Designing a nanobody against a Bacteroidota toxin

A proline marks this site on a toxin from Bacteroidota. It sits in a loop between a lysine and an arginine, with a strand on one side and a helix on the other. The binder is a nanobody of 119 residues.

Target sequence: MATKDEVESFLAELHAKLKIRDVIYKPRGKNQQTLLDLEITSLQRTKEIESLTVSDYSEGPLDEILDKGTDMWVFGINIKGKEVYIKLSKGIPDGPVICHSFHVAEHKMKYPFKK

Starting nanobody: QVQLQESGGGLVQAGGSLRLSCAASGTIFNVLLSGWYRQAPGKQREWVAGIDFTGEIDYADFVKGRFTISRDNAKNTVFLQMNSLKPEDTAVYYCNREFFSGDGIIDPWGKGTQVTVSS

Structure prediction before any mutation:
């Protein structure tokens, strides 16, 4: 569980990277099927990520066993009435943000900093 | 502009194989993600397989072990090798690829290629 300040720091870095780099999307079936089901483009998906705030934070950083040192951050947003699970990592220094998950949530999410 | 062209579809008996190709033409862009999709009559289009620019691959469960996605970056082409075909694989197969253009992402679709698997 991150503090509010840690989430704000992650989002500041995310937003700074997004001004000069695109997002890399992993080829996960749930991610791509979600774009089809919600009828949104990849550009619209990127704009949703650009708009994330502390209130959207759900969980993280998560340490992935296979990618030691790679912190995963989980956010949730509503798109067209569906709760969407988003998992991001900062990527390498000076590299793009990596979106590991972008799909309809399979379980109700919790938002520690949502008022 | 970038145009996508699928080829390699056709009629095949159950248990047979086909290899689909999706060639990109037009202005050269960074390819971020390539995928195959299919749509059977009266059904929603569904994702089949994807490959990203690093070579990472994923498959829909209903094709795992039977289909293989691959690419040839020099020819801007992505392939789908389809083995052990079943009648339920009958669909129009579409290619969709994401390109970075500097002004944002474009994600065009191909026109599709028909695959028909007879029982």
């Amino acid at each position: 569980m991150a503090t509010k300040d840690e989430v704000e720091s992650f989002l500041a870095e995310l937003h700074a990277k997004l001004k000069i780099r695109d997002v890399i999307y992993k080829p996960r079936g749930k991610n791509q099927q979600t774009l089809l089901d919600l009828e949104i483009t990849s550009l619209q998906r990127t704009k949703e990520i650009e708009s994330l705030t502390v209130s959207d934070y759900s969980e993280g950083p998560l340490d992935e066993i296979l990618d030691k040192g790679t912190d995963m951050w989980v956010f949730g947003i509503n798109i067209k009435g569906k709760e969407v699970y988003i998992k991001l990592s900062k990527g390498i220094p000076d590299g793009p943000v990596i979106c590991h998950s972008f799909h309809v949530a399979e379980h109700k999410m919790k938002y520690p900093f949502k008022k | 502009q970038v145009q996508l062209q699928e080829s390699g579809g056709g009629l095949v008996q159950a248990g047979g194989s086909l290899r689909l190709s999706c060639a990109a033409s037009g202005t050269i862009f960074n390819v971020l993600l390539s995928g195959w999709y299919r749509q059977a009559p009266g059904k929603q289009r569904e994702w089949v397989a994807g490959i990203d620019f690093t070579g990472e691959i994923d498959y829909a469960d209903f094709v795992k072990g039977r289909f293989t996605i691959s690419r040839d970056n020099a020819k801007n082409t992505v392939f789908l090798q389809m083995n052990s075909l079943k009648p339920e694989d009958t669909a129009v197969y579409y290619c969709n690829r994401e390109f970075f253009s500097g002004d944002g992402i474009i994600d065009p679709w191909g026109k599709g290629t028909q695959v028909t698997v007879s029982s």

All structures here are models, and the effects on binding are computed from them without any experimental test. Numbering runs sequentially along each chain rather than following an antibody scheme. Toxin residues are always marked as the target's, and all others belong to the nanobody. Each mutant is made from, and compared with, the current lead, which at first is the starting design.

The first mutant carries p.Asp52Val and p.Ile57Leu in CDR2. Asp52 packs against the landmark proline, target Pro27, while Ile57 only grazes it. Predicted binding is greatly reduced, and the mutant is discarded. No reliable complex emerges, so its contacts are unknown. Position 52 may need a polar group, although the two substitutions cannot be separated.

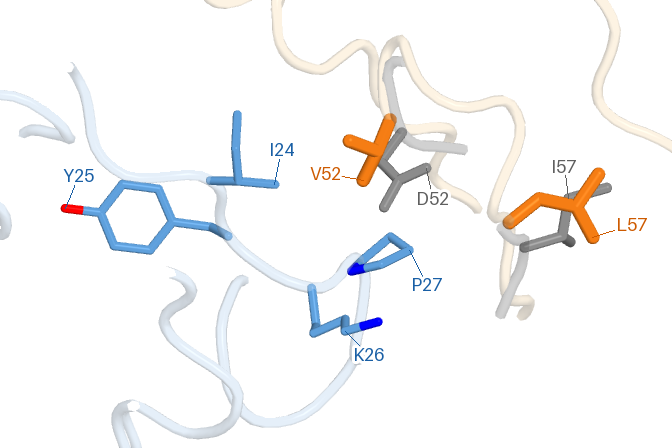
The p.Asp52Val and p.Ile57Leu sites beside target Ile24 to Pro27, with old side chains gray, new ones orange and target residues blue. Throughout, dashed lines are the polar contacts of just the one model drawn; the description keeps to bonds found in a majority of the models.

Also in CDR2, p.Thr54Asn alters a residue with no stable contact, and p.Glu56Tyr replaces one that packs on target Lys26 and Pro27 and forms salt bridges with target Lys26 and Arg28. The pair is predicted to be harmful and is dropped. The binding mode becomes uncertain, plausibly because tyrosine offers no negative charge to this basic loop.

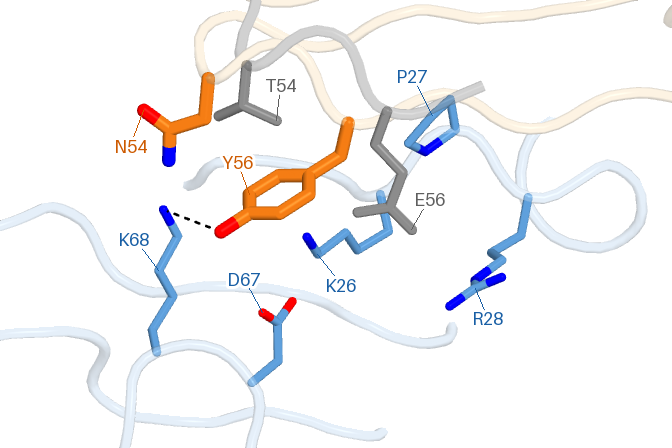
The p.Glu56Tyr and p.Thr54Asn sites with target Lys26, Pro27 and Arg28.

The next mutant combines p.Glu56Thr, at the same salt-bridging position, with p.Asp107Asn in CDR3. Asp107 rests against target Ser42 and hydrogen-bonds to its backbone. Predicted affinity is much lower, so the current lead stands. The model finds no convincing placement. Both substitutions remove a carboxylate from the interface, and either loss could be responsible.

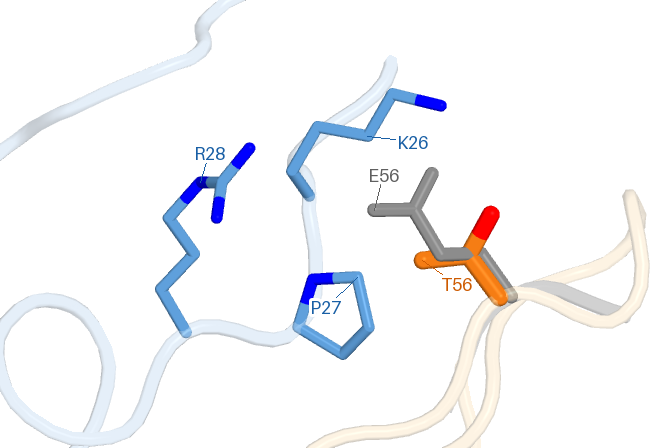
The p.Glu56Thr site beside target Lys26, Pro27 and Arg28.

In CDR1, p.Leu32Val shortens a residue that brushes target Asp22, and p.Leu33His replaces one packed on target Pro27. With them comes p.Gly50Leu in CDR2, at the edge of the same proline. Predicted binding is reduced, and none is kept. With no dependable structure to inspect, one can only suggest that a polar histidine suits the proline ring poorly, or that leucine crowds the space glycine leaves.

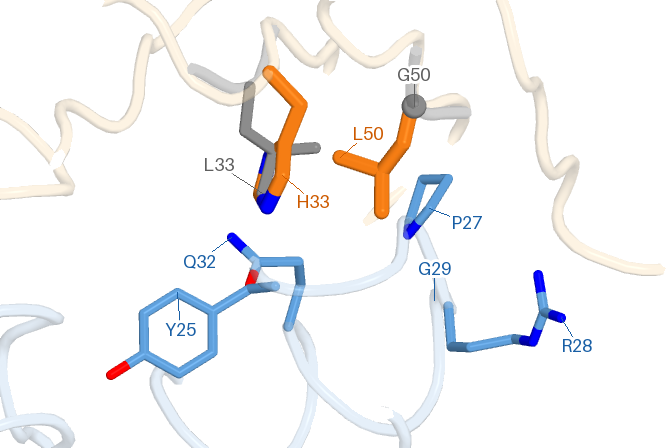
The p.Leu33His and p.Gly50Leu sites near target Tyr25, Pro27 and Gln32.

Now p.Glu56Asp shortens the acid facing target Lys26 and Arg28. It is joined in CDR3 by p.Ser101Val, at a position without lasting contact, and p.Ile105Leu, where isoleucine packs on target Asp22. Predicted binding is improved, and this mutant becomes the current lead. Asp56 keeps both salt bridges, Leu105 packs on target Ser42 and Leu43, and Val101 stays clear of the target. Phe100 and Asp103 also reach target Arg21. Retained charge pairing and a new leucine-to-leucine contact may explain the gain, but no substitution can claim it alone.

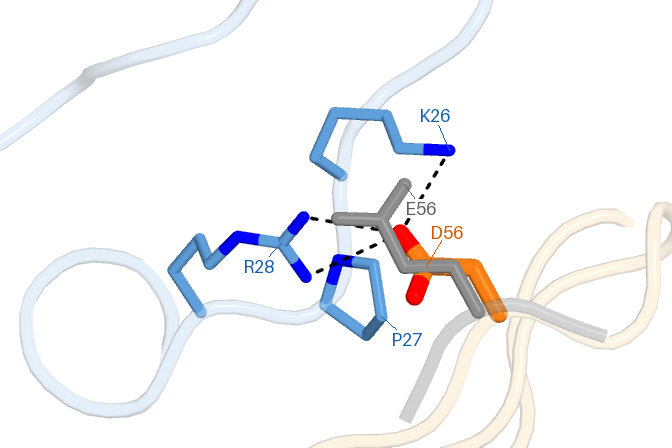
The p.Glu56Asp site with target Lys26, Pro27 and Arg28.

Within CDR3, the next mutant carries p.Glu98Ile, p.Asp103Gln and p.Leu105Trp. Glu98 hydrogen-bonds to target Ser42 and pairs with target Arg45, Asp103 makes a backbone hydrogen bond with target Arg21, and Leu105 lies on target Ser42 and Leu43. The set is predicted to be very harmful and is rejected. No trustworthy complex forms. Isoleucine cannot supply the polar bonds of Glu98, and tryptophan may be too large for position 105.

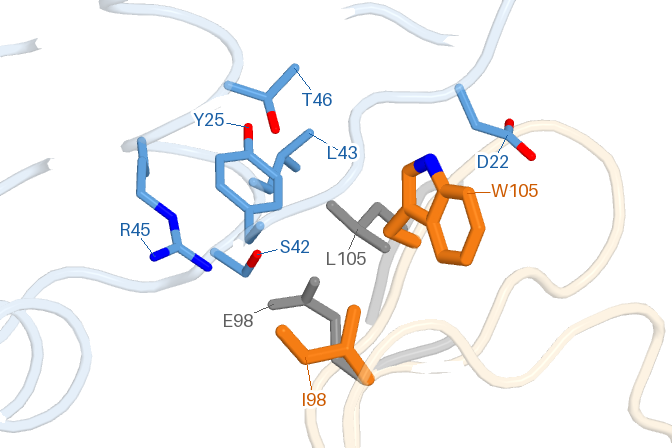
The p.Leu105Trp and p.Glu98Ile sites near target Ser42, Leu43 and Arg45.

The substitutions p.Gly50Pro and p.Asp58Glu affect residues on the fringe of the target's proline loop, while p.Asp107Arg reverses the charge of one that packs on target Thr41 and Ser42 and bonds to the latter's backbone. Predicted affinity falls steeply, and the current lead is retained. The placement is unreliable. Arginine cannot accept hydrogen bonds as aspartate does, and proline may distort the backbone at position 50.

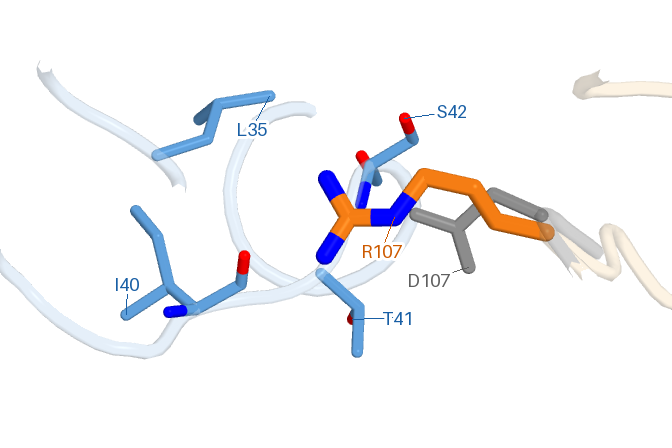
The p.Asp107Arg site, overlaid on the earlier design's pose, near target Thr41 and Ser42.

Back in CDR2, p.Gly50Phe adds a ring near target Pro27, p.Phe53Tyr adds a hydroxyl to the ring packed on target Ile24, and p.Asp56Glu lengthens the partner of target Lys26 and Arg28. Predicted binding is sharply reduced, and the mutant is set aside without a credible binding mode. Since the starting design accommodates glutamate at 56, crowding at position 50 is a reasonable suspect.

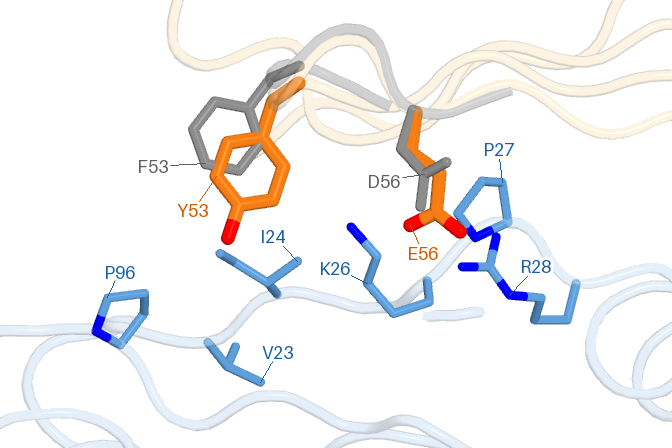
The p.Asp56Glu and p.Phe53Tyr sites, overlaid on the earlier design's pose, near target Ile24, Lys26 and Arg28.

The same p.Asp56Glu, facing the basic loop, is next paired with p.Asp107Leu, at the hydrogen bond to target Ser42. Predicted affinity is far lower, and neither is adopted. The model again fails to settle on a complex. Position 56 keeps its charge, so the likelier cause is that a leucine side chain at 107 cannot form hydrogen bonds.

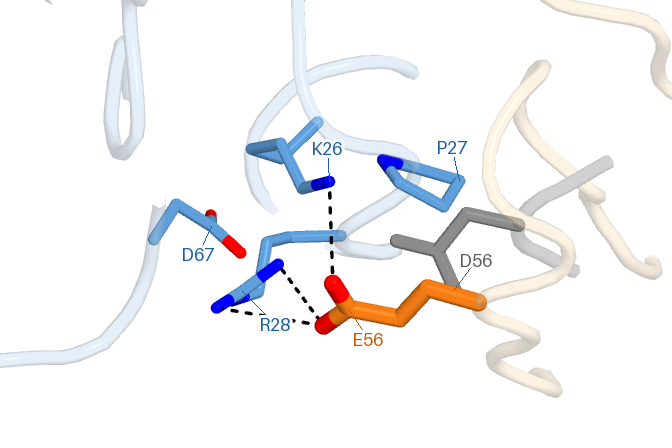
The p.Asp56Glu site with target Lys26, Pro27, Arg28 and Asp67.

Aromatic rings enter CDR3 with p.Asp103Trp and p.Gly104Tyr. Asp103 has its backbone hydrogen bond with target Arg21, which Gly104 only skims. The pair is predicted to be harmful and goes no further. Trp103 packs on target Ile20 and Arg21 but loses the hydrogen bond, and Tyr104 finds no steady partner. The added packing apparently does not make up for the disturbance to the loop.

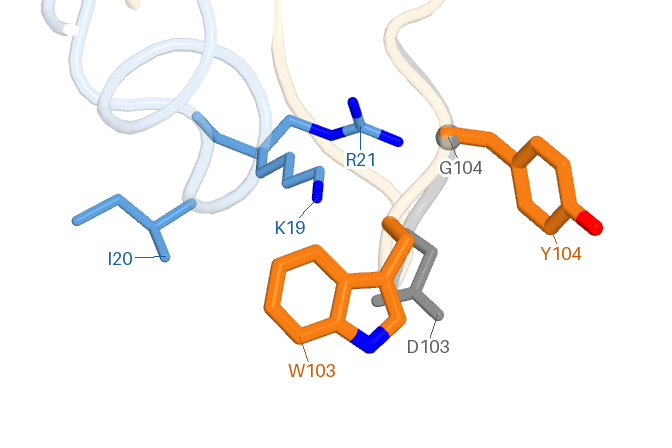
The p.Asp103Trp and p.Gly104Tyr sites beside target Lys19, Ile20 and Arg21.

Another mutant joins p.Asp52Val to p.Glu98Trp. In the current lead, Asp52 packs on target Pro27 and pairs with target Lys26, while Glu98 bonds to target Ser42 and Arg45. Predicted binding is greatly reduced, so both acids stay. No well-defined complex results, which fits the idea that these positions need polar groups able to bond with the target.

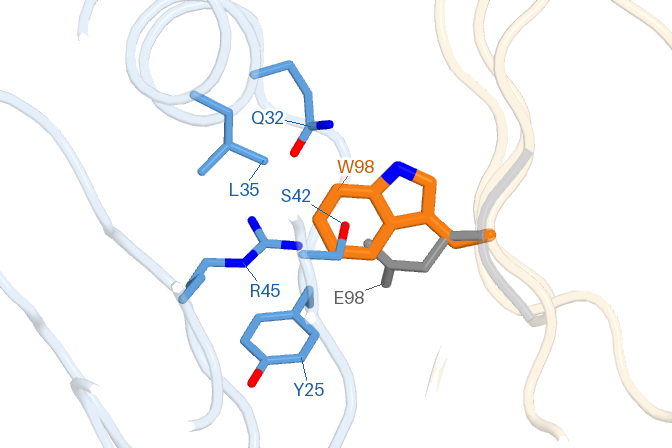
The p.Glu98Trp site, overlaid on the earlier design's pose, near target Tyr25, Ser42 and Arg45.

Next, p.Phe53Trp enlarges the ring on target Ile24, p.Asp56Tyr removes the acid facing target Lys26 and Arg28, and p.Asp103Thr replaces the residue bonded to target Arg21. Predicted affinity is lower, leaving the current lead in place. Trp53 still meets target Ile24, and Tyr56 packs on target Lys26 and Pro27, but the salt bridges from 56 are gone. Thr103 disengages, and Leu105 loses target Leu43. Packing seems a poor replacement for charge at position 56.

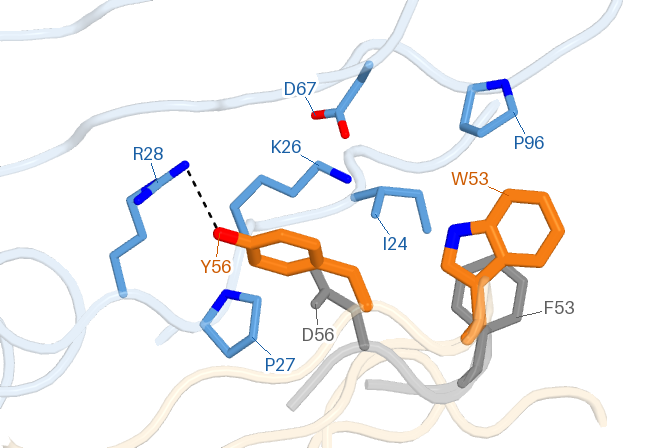
The p.Asp56Tyr and p.Phe53Trp sites with target Ile24, Lys26, Pro27 and Arg28.

With p.Asp58Leu and p.Leu105Phe, the affected residues are one that lightly touches target Pro27 to Gly29 and one packed on target Ser42 and Leu43. This combination is predicted to be very harmful and is abandoned. Its contacts cannot be assigned with confidence. A rigid ring may fit badly at 105, or the acid at 58 may matter near the basic loop.

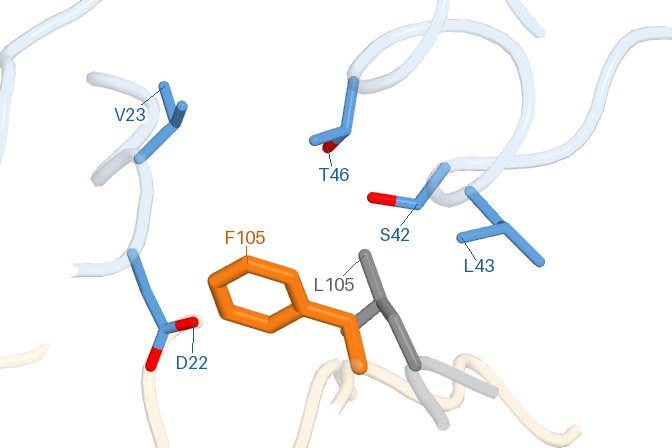
The p.Leu105Phe site near target Asp22, Ser42 and Leu43.

In CDR1, p.Asn30Arg adds a charge where asparagine has no lasting contact. In CDR2, p.Asp52Asn neutralizes the residue that meets target Lys26 and Pro27. Predicted binding is improved, making this the current lead. Arg30 forms a salt bridge with target Asp22, and Asn52 hydrogen-bonds to the backbone of target Tyr25. Thr54 now packs on target Ile24, and framework Arg45 on target Leu36. Together these appear to outweigh the lost salt bridges from 52 to target Lys26 and from 56 to target Arg28, and the lost contacts with target Arg21. Unlike valine, asparagine can bond to a backbone through its side chain.

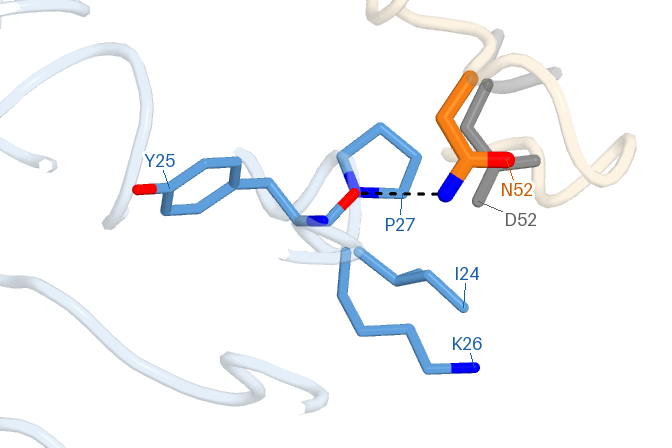
The p.Asp52Asn site beside target Ile24, Tyr25, Lys26 and Pro27.

The following mutant carries p.Leu32Lys, p.Leu33Gln and p.Asp107Asn. The leucines pack on target Asp22 and Pro27 respectively, and Asp107 lies against target Thr41 and Ser42, hydrogen-bonding to the serine and its backbone. Predicted affinity is much lower, and the mutant is not kept. Lys32 gains a salt bridge with target Asp22, but Gln33 leaves the proline, Asn107 loses the hydrogen bonds, and Glu98 no longer pairs with target Arg45. The new charge pair seems too little to offset these losses.

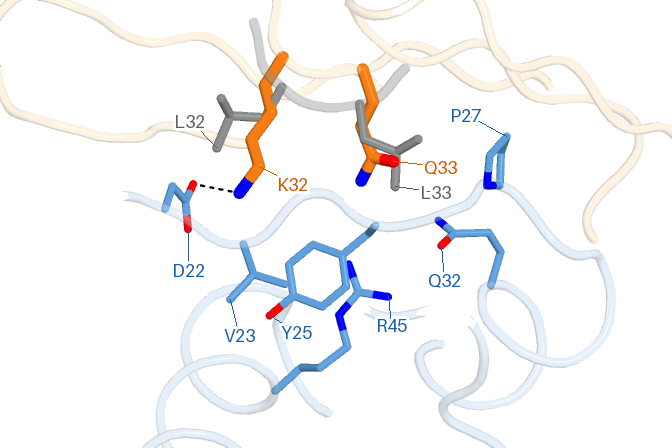
The p.Leu33Gln and p.Leu32Lys sites with target Asp22, Tyr25 and Pro27.

Then p.Leu33Asn and p.Asp107Ser put small polar residues at the contacts with target Pro27 and with target Thr41 and Ser42. Predicted binding is reduced, and the current lead holds. Both new side chains make only glancing contact. Asparagine probably lacks the nonpolar surface to cover the proline, and serine may be too short to reproduce the bonds of aspartate.

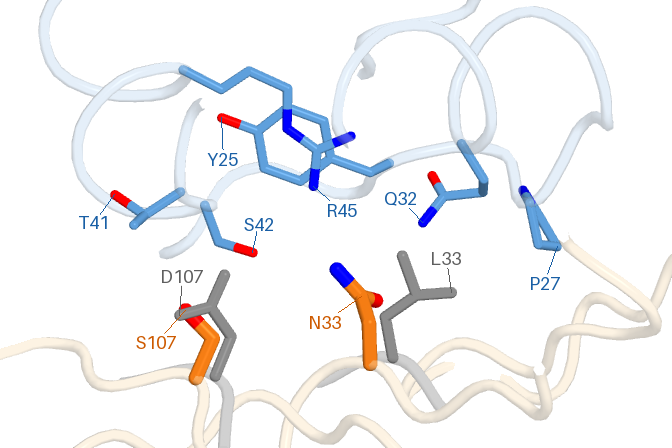
The p.Asp107Ser and p.Leu33Asn sites with target Pro27, Thr41 and Ser42.

In CDR2, p.Phe53Ile and p.Thr54Leu change neighbors that both pack on target Ile24. The pair is predicted to be helpful, and the mutant takes over as the current lead. Both new residues remain on target Ile24, Asn52 joins them, and framework Trp47 gains contact with target Pro27, although Leu105 loses target Ser42. Branched aliphatic side chains may fit around the isoleucine better than a ring and a hydroxyl do. Their separate contributions are unknown.

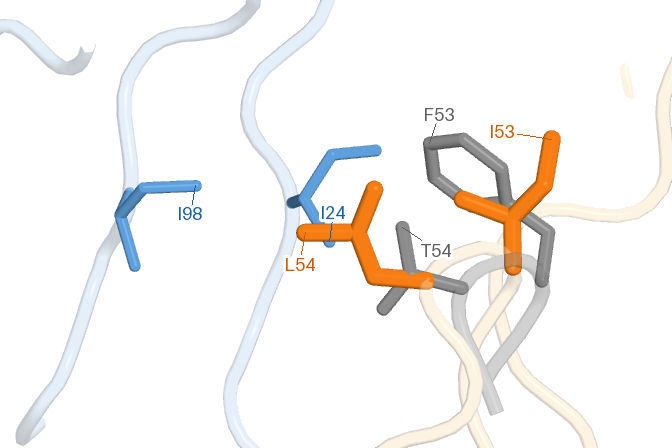
The p.Thr54Leu and p.Phe53Ile sites with target Ile24 and Ile98.

The substitutions p.Val31Thr in CDR1 and p.Gly104Leu in CDR3 involve residues with no stable hold on the target. Predicted binding is essentially unchanged, and the current lead is kept. Neither new residue engages the target, which probably explains the tolerance. Elsewhere, Leu105 regains target Ser42, while Leu32 and framework Arg45 lose packing.

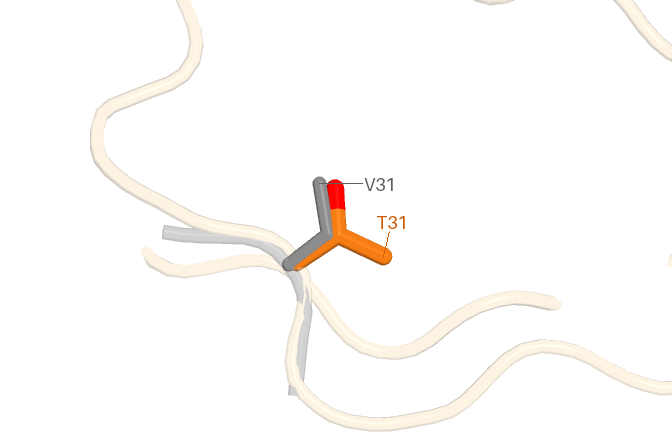
The p.Val31Thr site, with no target residue close enough to be drawn.

A further mutant combines p.Asp56Glu, p.Leu105Tyr and p.Asp107Ser. Asp56 packs on target Lys26 and Pro27 and pairs with the lysine, Leu105 packs on target Leu43, and Asp107 bonds to target Ser42. Predicted affinity is lower, and the substitutions are dropped. Glu56 preserves the aspartate's contacts, whereas Tyr105 and Ser107 only graze the target, and Trp47, Asn52 and framework Arg45 lose some packing. The contacts point more to the CDR3 changes than to position 56.

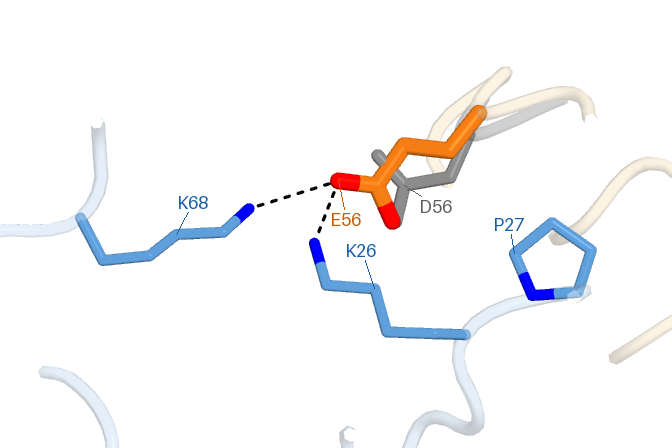
The p.Asp56Glu site with target Lys26, Pro27 and Lys68.

The best design overall carries p.Asn30Arg, p.Asp52Asn, p.Phe53Ile, p.Thr54Leu, p.Glu56Asp, p.Ser101Val and p.Ile105Leu. Its predicted binding is greatly improved over the start, and its interface is modeled with confidence.

Final nanobody: QVQLQESGGGLVQAGGSLRLSCAASGTIFRVLLSGWYRQAPGKQREWVAGINILGDIDYADFVKGRFTISRDNAKNTVFLQMNSLKPEDTAVYYCNREFFVGDGLIDPWGKGTQVTVSS

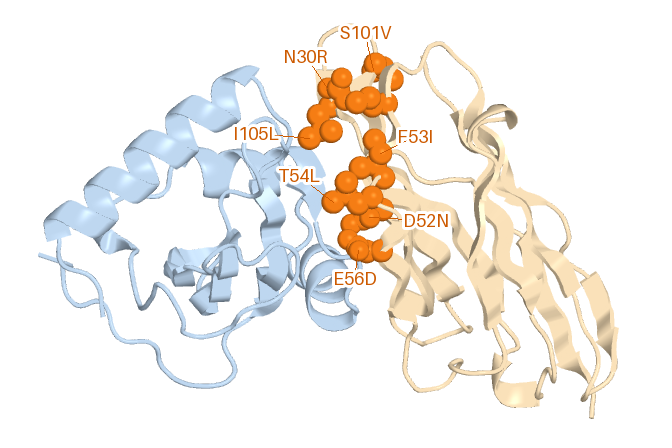
The whole final complex, with the target pale blue, the nanobody pale orange and the side chains that differ from the start as orange spheres.

Because the substitutions come in groups, preferences at single positions remain inferences. Along the target's strand and proline loop, the predictions favor aliphatic residues at 53 and 54 around target Ile24, leucine at 33 on target Pro27, and asparagine at 52 for the backbone of target Tyr25. They also favor complementary charges, with arginine at 30 for target Asp22 and an acid, preferably aspartate, at 56 for target Lys26.

At the target's helices, the predictions favor Glu98 opposite target Arg45, Asp107 bonded to target Ser42, and leucine at 105 against target Leu43. Framework Tyr37, Arg45, Trp47 and Trp109 together meet target Gln32, Gln33 and Leu36, though they are never varied. The predictions argue against replacing Gly50, putting polar residues at 33, valine at 52 or aromatic rings at 105, and removing the acids at 56, 98 and 107.